The target is bS6, a protein of the small ribosomal subunit, from the Bacteroidota/Chlorobiota group. Its binding site spans a sheet face that includes Y10, Y63 and R90 to F95, a loop around Y53, and helical stretches around T76 and from T100 to K111.

Target sequence: MLSKKFYESYVIFDGNLDDSAIEDLIKKYESLFSKNEIDVVNIVRIGRKRLAYEIKRKVNGFYVCFEINSPPGLITKLERAYILDENILRYLTIFVSAKTLAEKDEHFKHKAIMQAKFEDTKAKELKEELEKSAELEKTADNENNESESSKEKAL

The starting minibinder, 69 residues long: GKIFKVKIPSPEAPFSEETYHEKIIELMEIPEPENFPEQGKKYELRIRLVEENGELYIQIELKEIEDEQ

Predicted starting complex, target first:
């Protein structure tokens, strides 16, 4: 059996494309994966979102994550296909080791446990923690960066 | 390699697949794009539960991988 590794392959398609064109692109890559013995574990259609900044003169993107098992050597070939595709604004390929997958699953389970405990034991402490955290973060994040700069310019 | 950290307040926000994907997208949208993600570079995911200033966070890191040493 070929050594395959798990990847999360994120792609931003041009958000100005209609839904039919987006689905055609997704099917194109599904076919590419199938022809190259890349297993598709899941396809996450994250959806259409406004970009935080302009990419290739576009302001909207359609985000997709292909969750795949692939030989590492094929990842470079896949990324070349992304580069050549004029409909792809940006991509990010992430290797996820078996150890990290196990840790990710553990964090999902841990969160369910924390939610239950939060309802029972932390309501009062949460109020106190929020007061302390909000005071620290508000003074660090907002006032120092914006207010201080503006005041000095006004002189 | 490059390590990007994203704080997720653990008790207030469920760590789910949807939240995870949202945080990765935030990393893709860092305002200085020539520094991350750099095309042609490969990244490995690291996720850790960390405690800072008495609060818990989920730290998401993308560590740059070199394909050959």
């Amino acid at each position: 059996m070929l050594s395959k590794k798990f990847y999360e392959s994120y792609v931003i398609f041009d958000g100005n494309l209609d839904d039919s064109a987006i689905e055609d692109l997704i099917k194109k890559y599904e076919s590419l994966f199938s022809k190259n013995e890349i297993d598709v574990v899941n396809i996450v259609r994250i959806g259409r979102k406004r970009l935080a900044y302009e990419i290739k003169r576009k302001v909207n993107g359609f985000y997709v994550c292909f969750e795949i098992n692939s030989p590492p050597g094929l990842i470079t070939k896949l990324e070349r296909a992304y580069i050549l595709d004029e409909n792809i604004l940006r991509y990010l390929t992430i290797f996820v080791s078996a150890k990290t997958l196990a840790e990710k699953d553990e964090h999902f389970k841990h969160k369910a446990i924390m939610q239950a405990k939060f309802e029972d034991t932390k309501a009062k402490e949460l109020k106190e923690e929020l007061e302390k955290s909000a005071e620290l973060e508000k003074t660090a994040d907002n006032e120092n960066n914006e207010s201080e700069s503006s005041k000095e310019k006004a002189l | 390699g490059k390590i990007f950290k994203v704080k997720i307040p653990s008790p207030e926000a469920p760590f789910s697949e949807e939240t995870y994907h949202e945080k990765i997208i935030e990393l893709m949208e860092i305002p200085e794009p020539e520094n991350f993600p750099e095309q042609g570079k490969k990244y490995e995911l690291r996720i850790r539960l960390v405690e800072e200033n008495g609060e818990l966070y989920i730290q998401i890191e993308l560590k740059e991988i070199e394909d050959e040493q």

All structures and outcomes here are computed predictions, untested by experiment. Each mutant is built on and compared with the reference, the best design so far, and mutated positions always belong to the binder.

We begin with S to N at position 16, where the loop serine only grazes target F108. Predicted engagement improves, and N16 enters the reference. The asparagine also just brushes F108, so its contacts do not explain the gain.

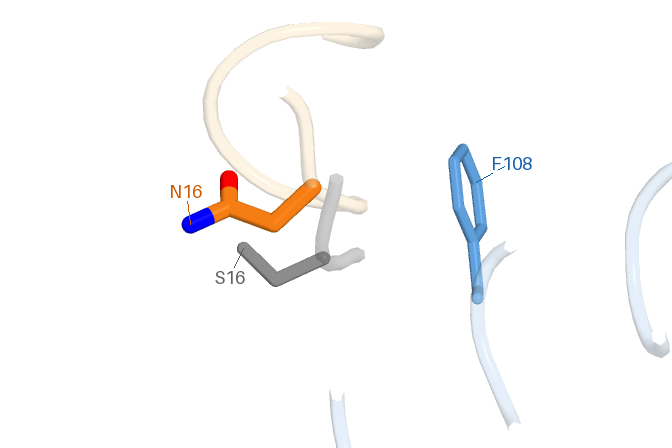
S to N at position 16 beside target F108, with the old side chain gray, the new one orange and target residues blue. Each close-up shows one of several predicted models, with close polar atoms joined by dashes; only those that persist from model to model count as bonds in the text.

Next is M to L at position 28, in the first helix, where methionine nestles among target Y10, I12, R90, Y91 and L92. The modeled mutation appears to impair binding. Leucine reaches Y63 but gives up packing with Y10, R90 and Y91; the flexible, unbranched methionine probably fills this hollow better.

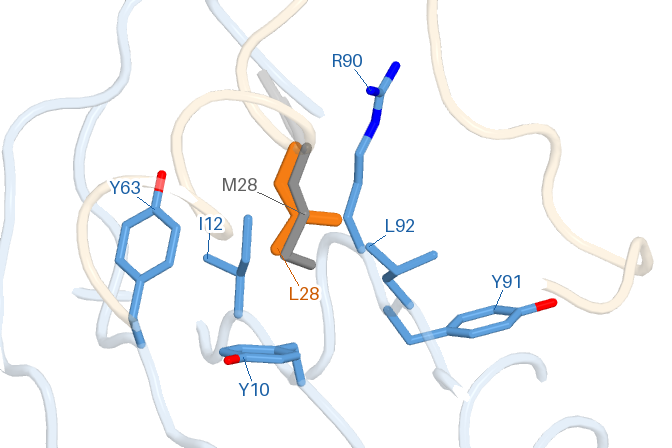
M to L at position 28, with target Y10, I12, Y63 and R90 to L92.

Now combine I to A at position 25, Q to I at 39 and L to P at 45. The isoleucine lies against target Y10, I46, K49 and Y63, and the glutamine against I83. The leucine, in the second strand, pairs its backbone with target F95 and touches V96 and T100. With these mutations, the binder's hold is expected to loosen. A25 keeps only Y63, I39 moves to Y91, and P45, lacking an amide hydrogen, loses the strand pairing. Any of them could contribute.

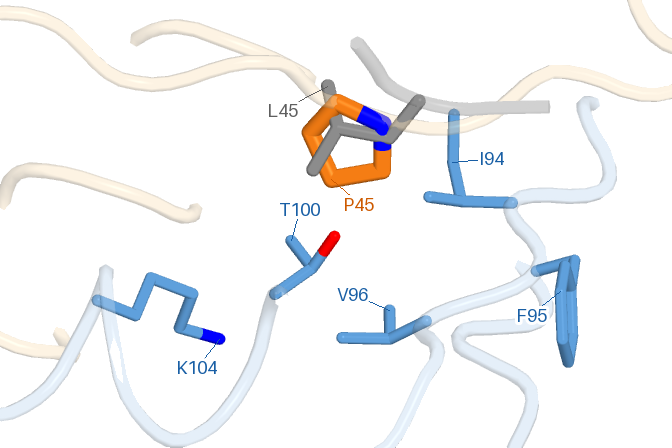
L to P at position 45, with target I94 to V96, T100 and K104.

I to A at position 25, taken alone, shortens the helix side chain that spans target Y10, I46, K49 and Y63. It is predicted to reduce affinity. Again only Y63 remains in reach, suggesting that this patch needs hydrophobic bulk.

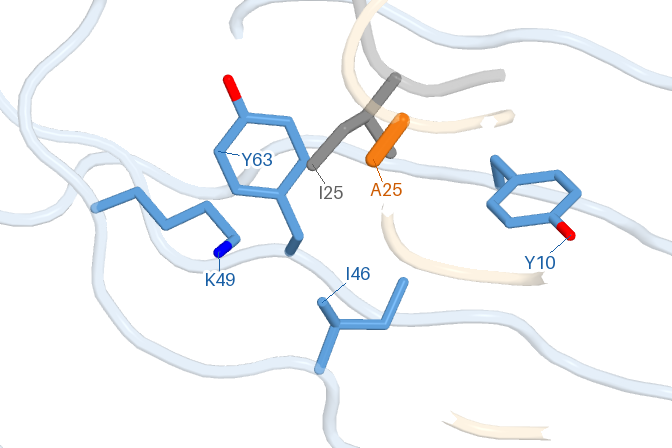
I to A at position 25, with target Y10, I46, K49 and Y63.

L to W at position 45 enlarges the residue that pairs with target F95 and rests on V96 and T100. Modeled binding suffers greatly. Tryptophan touches L92 and I94 instead, and the backbone pairing disappears. The ring is probably too large to let the strands meet as before.

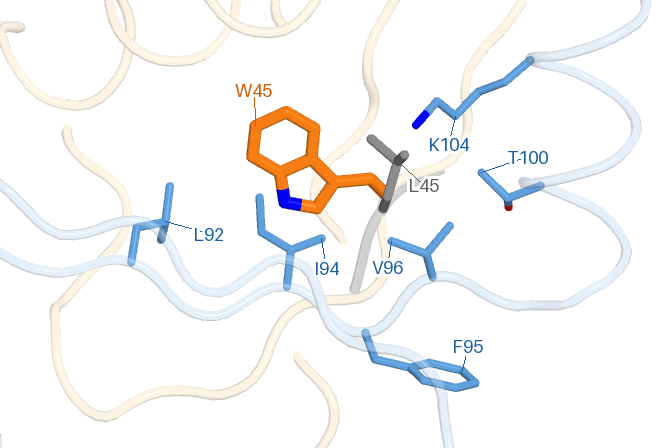
L to W at position 45, with target L92, I94 to V96, T100 and K104.

Consider F to H at position 15, a loop residue leaning on target H107 and F108. Predicted engagement is comparable to the reference, which keeps its phenylalanine. Histidine loses H107 but holds F108, so another flat aromatic ring seems able to serve.

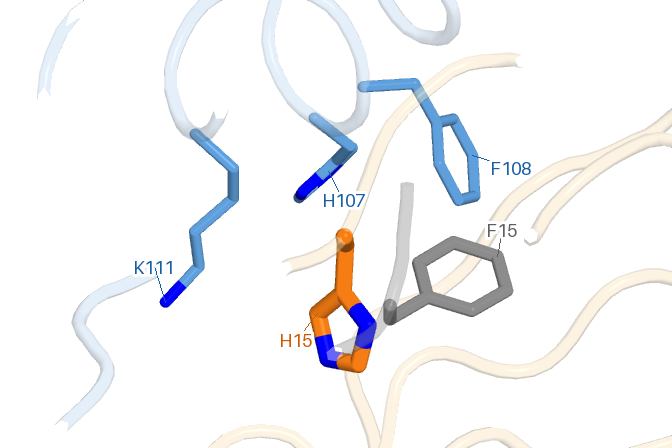
F to H at position 15, with target H107, F108 and K111.

Y to E at position 43 replaces a strand tyrosine that covers target L92 and shares backbone hydrogen bonds with F95. In the model, binding is severely impaired. Glutamate makes no lasting contact, and binder F36 and P37 also leave L92. A charge is presumably a poor cover for this greasy surface.

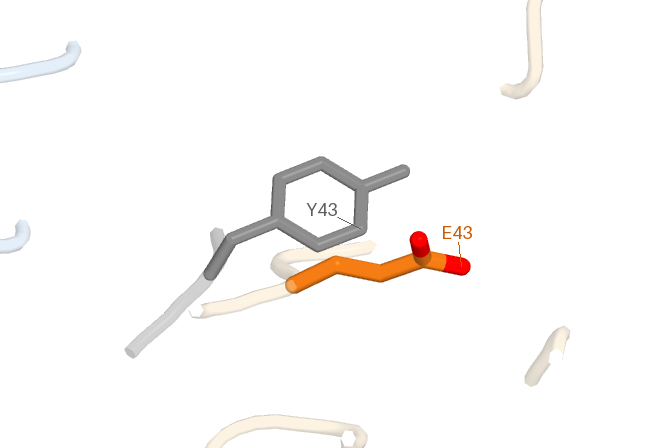
Y to E at position 43, with the old binder laid onto the new pose and no target residue close enough to draw.

Y to N at position 43 puts a small, neutral amide in place of that same ring on target L92. The hold is expected to loosen sharply. Asparagine keeps the pairing with F95 but leaves L92, which suggests that backbone bonds are not enough without side-chain packing.

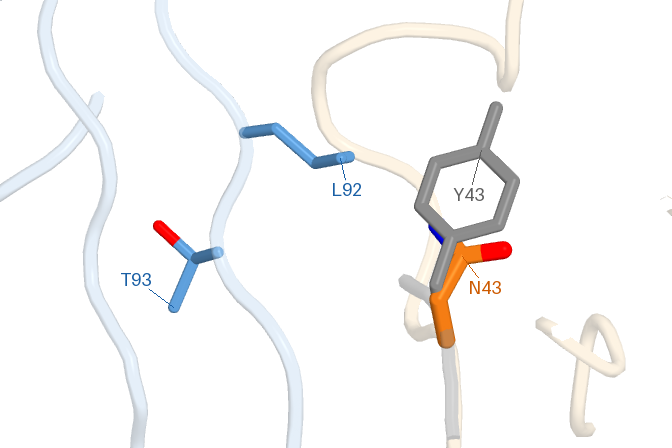
Y to N at position 43, with target L92 and T93.

The next mutant joins E to V at position 29, I to G at 30 and K to R at 42, all in loops. The glutamate touches target L51 and hydrogen-bonds to A52 and Y63, the isoleucine skims Y53 and R90, and the lysine bonds to T76 and forms a salt bridge with E79. The set is predicted to enhance affinity and is carried forward. V29 lies against target L51, Y53 and I55, G30 contributes little contact, and R42 keeps the lysine's partners while adding I75. Binder Q39 also gains a hydrogen bond to the backbone of target Y91. Added nonpolar packing may help, but no single mutation can take the credit.

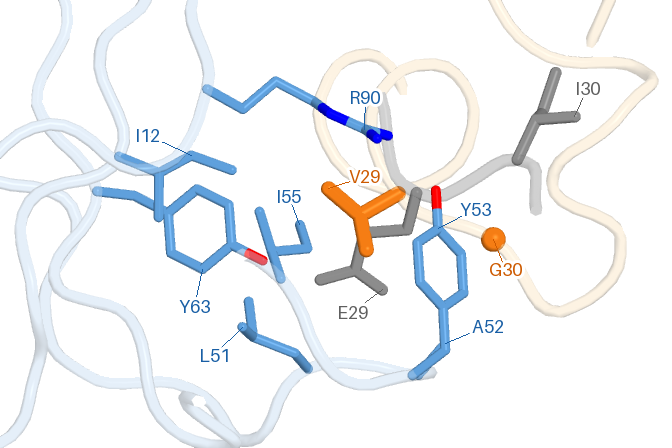
E to V at position 29 and I to G at 30, with target I12, L51 to Y53, I55, Y63 and R90.

Now take N to A at position 16, Q to M at 39 and Y to F at 43. The old residues respectively graze target F108, bond to Y91 beside R90, and cover L92 while pairing with T93 and F95. Together the mutations appear to weaken modeled binding. F43 preserves the tyrosine's contacts, whereas M39 loses the hydrogen bond and A16 merely brushes K111. The lost bond is a plausible cause, though it is not isolated.

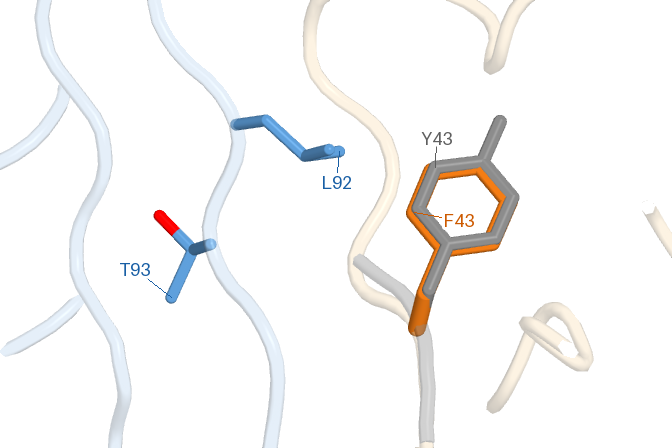
Y to F at position 43, with target L92 and T93.

N to K at position 16 adds a charge where asparagine hardly meets target F108. Predicted engagement falls. Lysine makes the same faint contact, leaving the result unexplained; an effect on the loop's shape is possible.

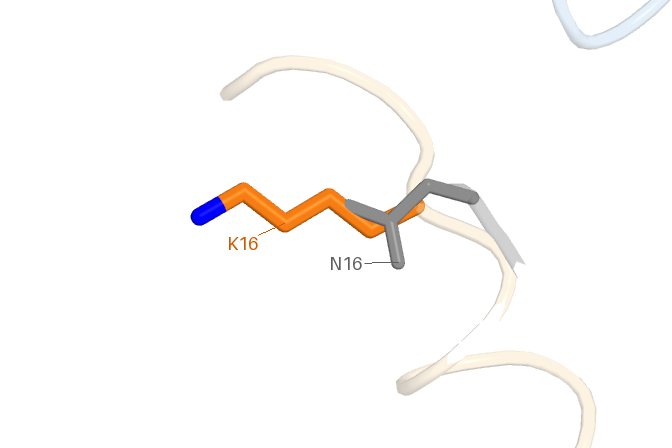
N to K at position 16, with the old binder laid onto the new pose and no target residue near enough to draw.

I to E at position 47 alters a strand residue set against target K104 and H107. Modeled binding is impaired. Glutamate retains both neighbors and even hydrogen-bonds to H107, but binder F15 loses that histidine. The new bond may not repay the cost of partly burying a charge.

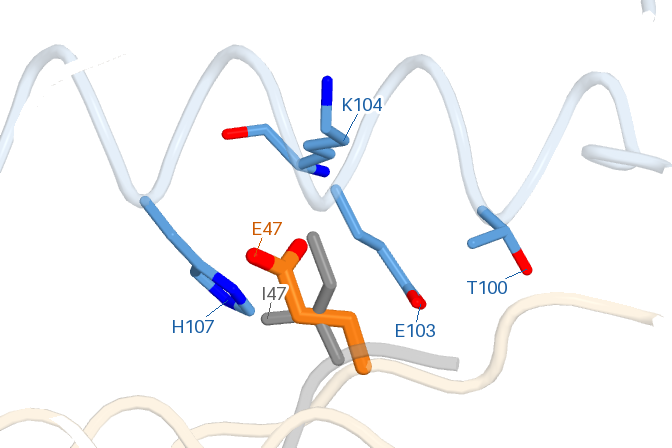
I to E at position 47, with target T100, E103, K104 and H107.

Another mutant combines I to M at position 24, L to T at 45 and I to A at 65. The old side chains touch target Y10 and I94, V96 and T100, and F95, respectively. The hold is expected to loosen. M24 keeps its partners, T45 still pairs with F95 but trades packing on T100 for I94 and a backbone hydrogen bond to T100, and A65 loses F95. Reduced hydrophobic cover is a likely reason, though we cannot apportion it.

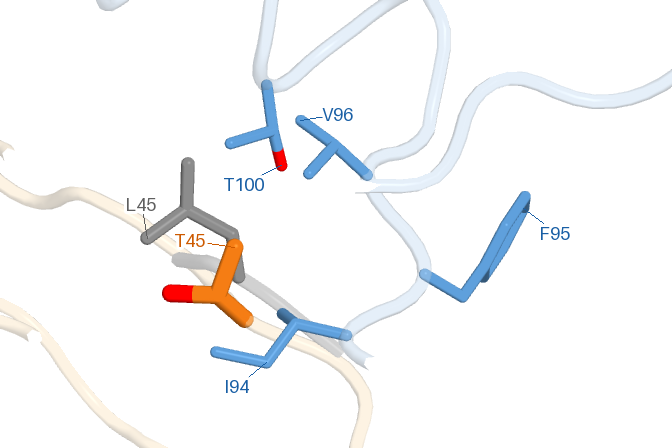
L to T at position 45, with target I94 to V96 and T100.

F to P at position 36 changes a loop residue resting on target Y53. It is predicted to enhance affinity and joins the reference. Proline only skims Y53 and R90, so contacts do not account for the gain; it may stiffen the loop in a useful shape.

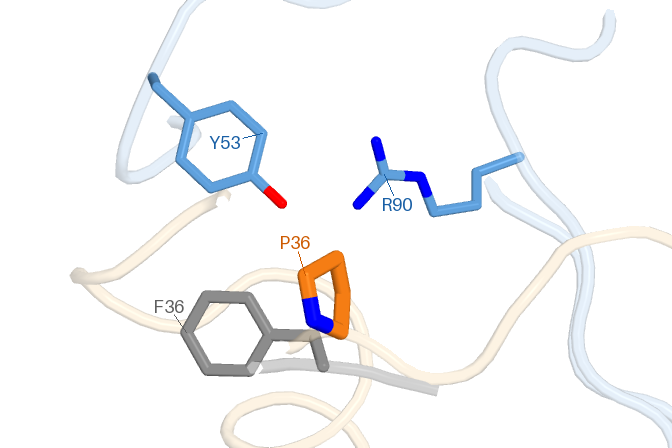
F to P at position 36, with target Y53 and R90.

Next come I to L at position 24, L to N at 45 and L to W at 62. Positions 24 and 62 both touch target I94, with 24 also on Y10, while 45 pairs with F95. Computed binding drops steeply. The model cannot place this binder reliably, so new contacts cannot be read. Crowding near I94 or a polar residue at 45 could be responsible.

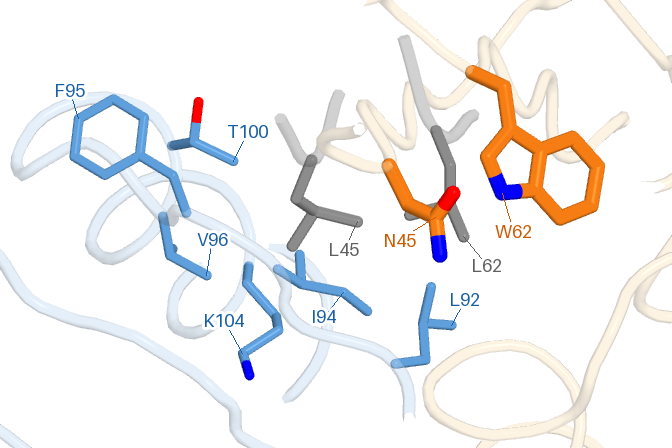
L to N at position 45 and L to W at 62, laid onto the earlier pose, with target L92, I94 to V96, T100 and K104.

Q to I at position 39, now alone, replaces the glutamine that lies along target R90 and Y91 and bonds to the latter's backbone. Predicted engagement is reduced. Isoleucine keeps only the packing on Y91. As with methionine, the missing hydrogen bond suggests that a polar tip matters.

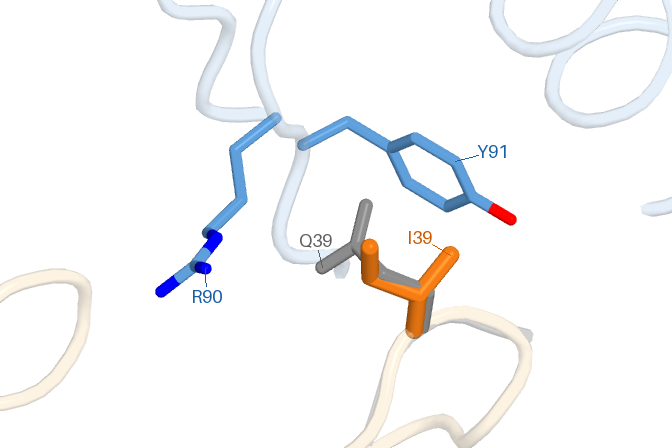
Q to I at position 39, with target R90 and Y91.

F to Q at position 15 removes the ring lying among target H107, F108 and K111. Modeled binding is greatly impaired. Glutamine bonds to H107 and touches K111 but loses F108. Histidine kept that contact and was tolerated, so aromatic packing on F108 is probably what counts.

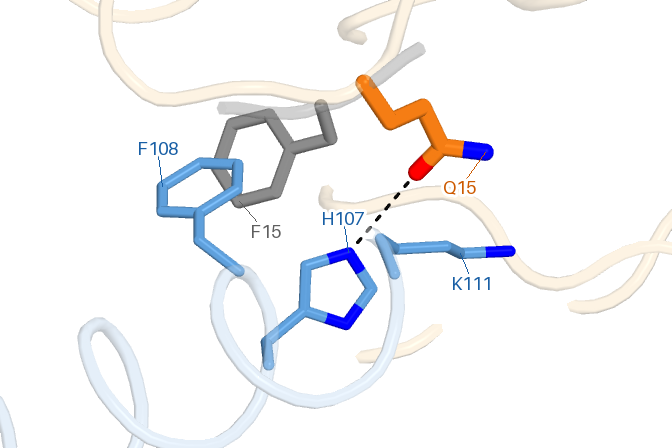
F to Q at position 15, with target H107, F108 and K111.

The best design carries N16, V29, G30, P36 and R42. It is predicted to bind far better than the start, with a confidently modeled interface.

Final sequence: GKIFKVKIPSPEAPFNEETYHEKIIELMVGPEPENPPEQGKRYELRIRLVEENGELYIQIELKEIEDEQ

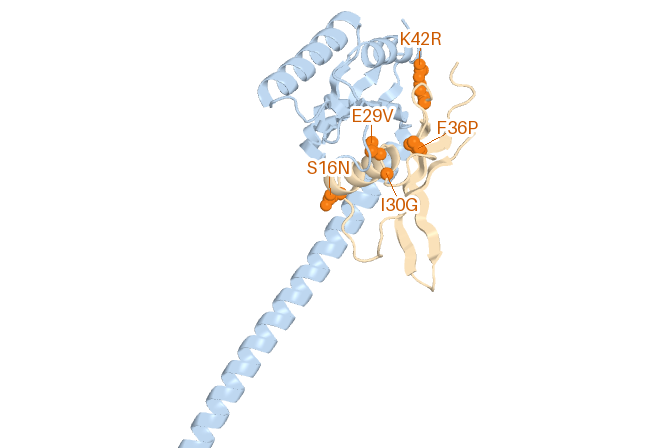
The final complex, with the target pale blue, the binder pale orange and side chains that differ from the start as orange spheres.

For this target, the predictions favor a binder strand paired with target T93 and F95, carrying an aromatic ring at 43 over L92, leucine at 45 against V96 and T100, and a nonpolar residue at 47 beside K104 and H107. They favor isoleucine at 25 and methionine at 28 on the target's sheet, an aromatic ring at 15 on F108, and glutamine at 39 bonded to Y91. Asparagine at 16 and proline at 36 help for reasons the contacts leave open, while V29, G30 and R42 are supported only as a group. The predictions argue against shrinking position 25, oversizing 45 or disrupting its backbone pairing, and trading the packing at 15, 43 or 47 for amide or acidic side chains, even when a new hydrogen bond forms.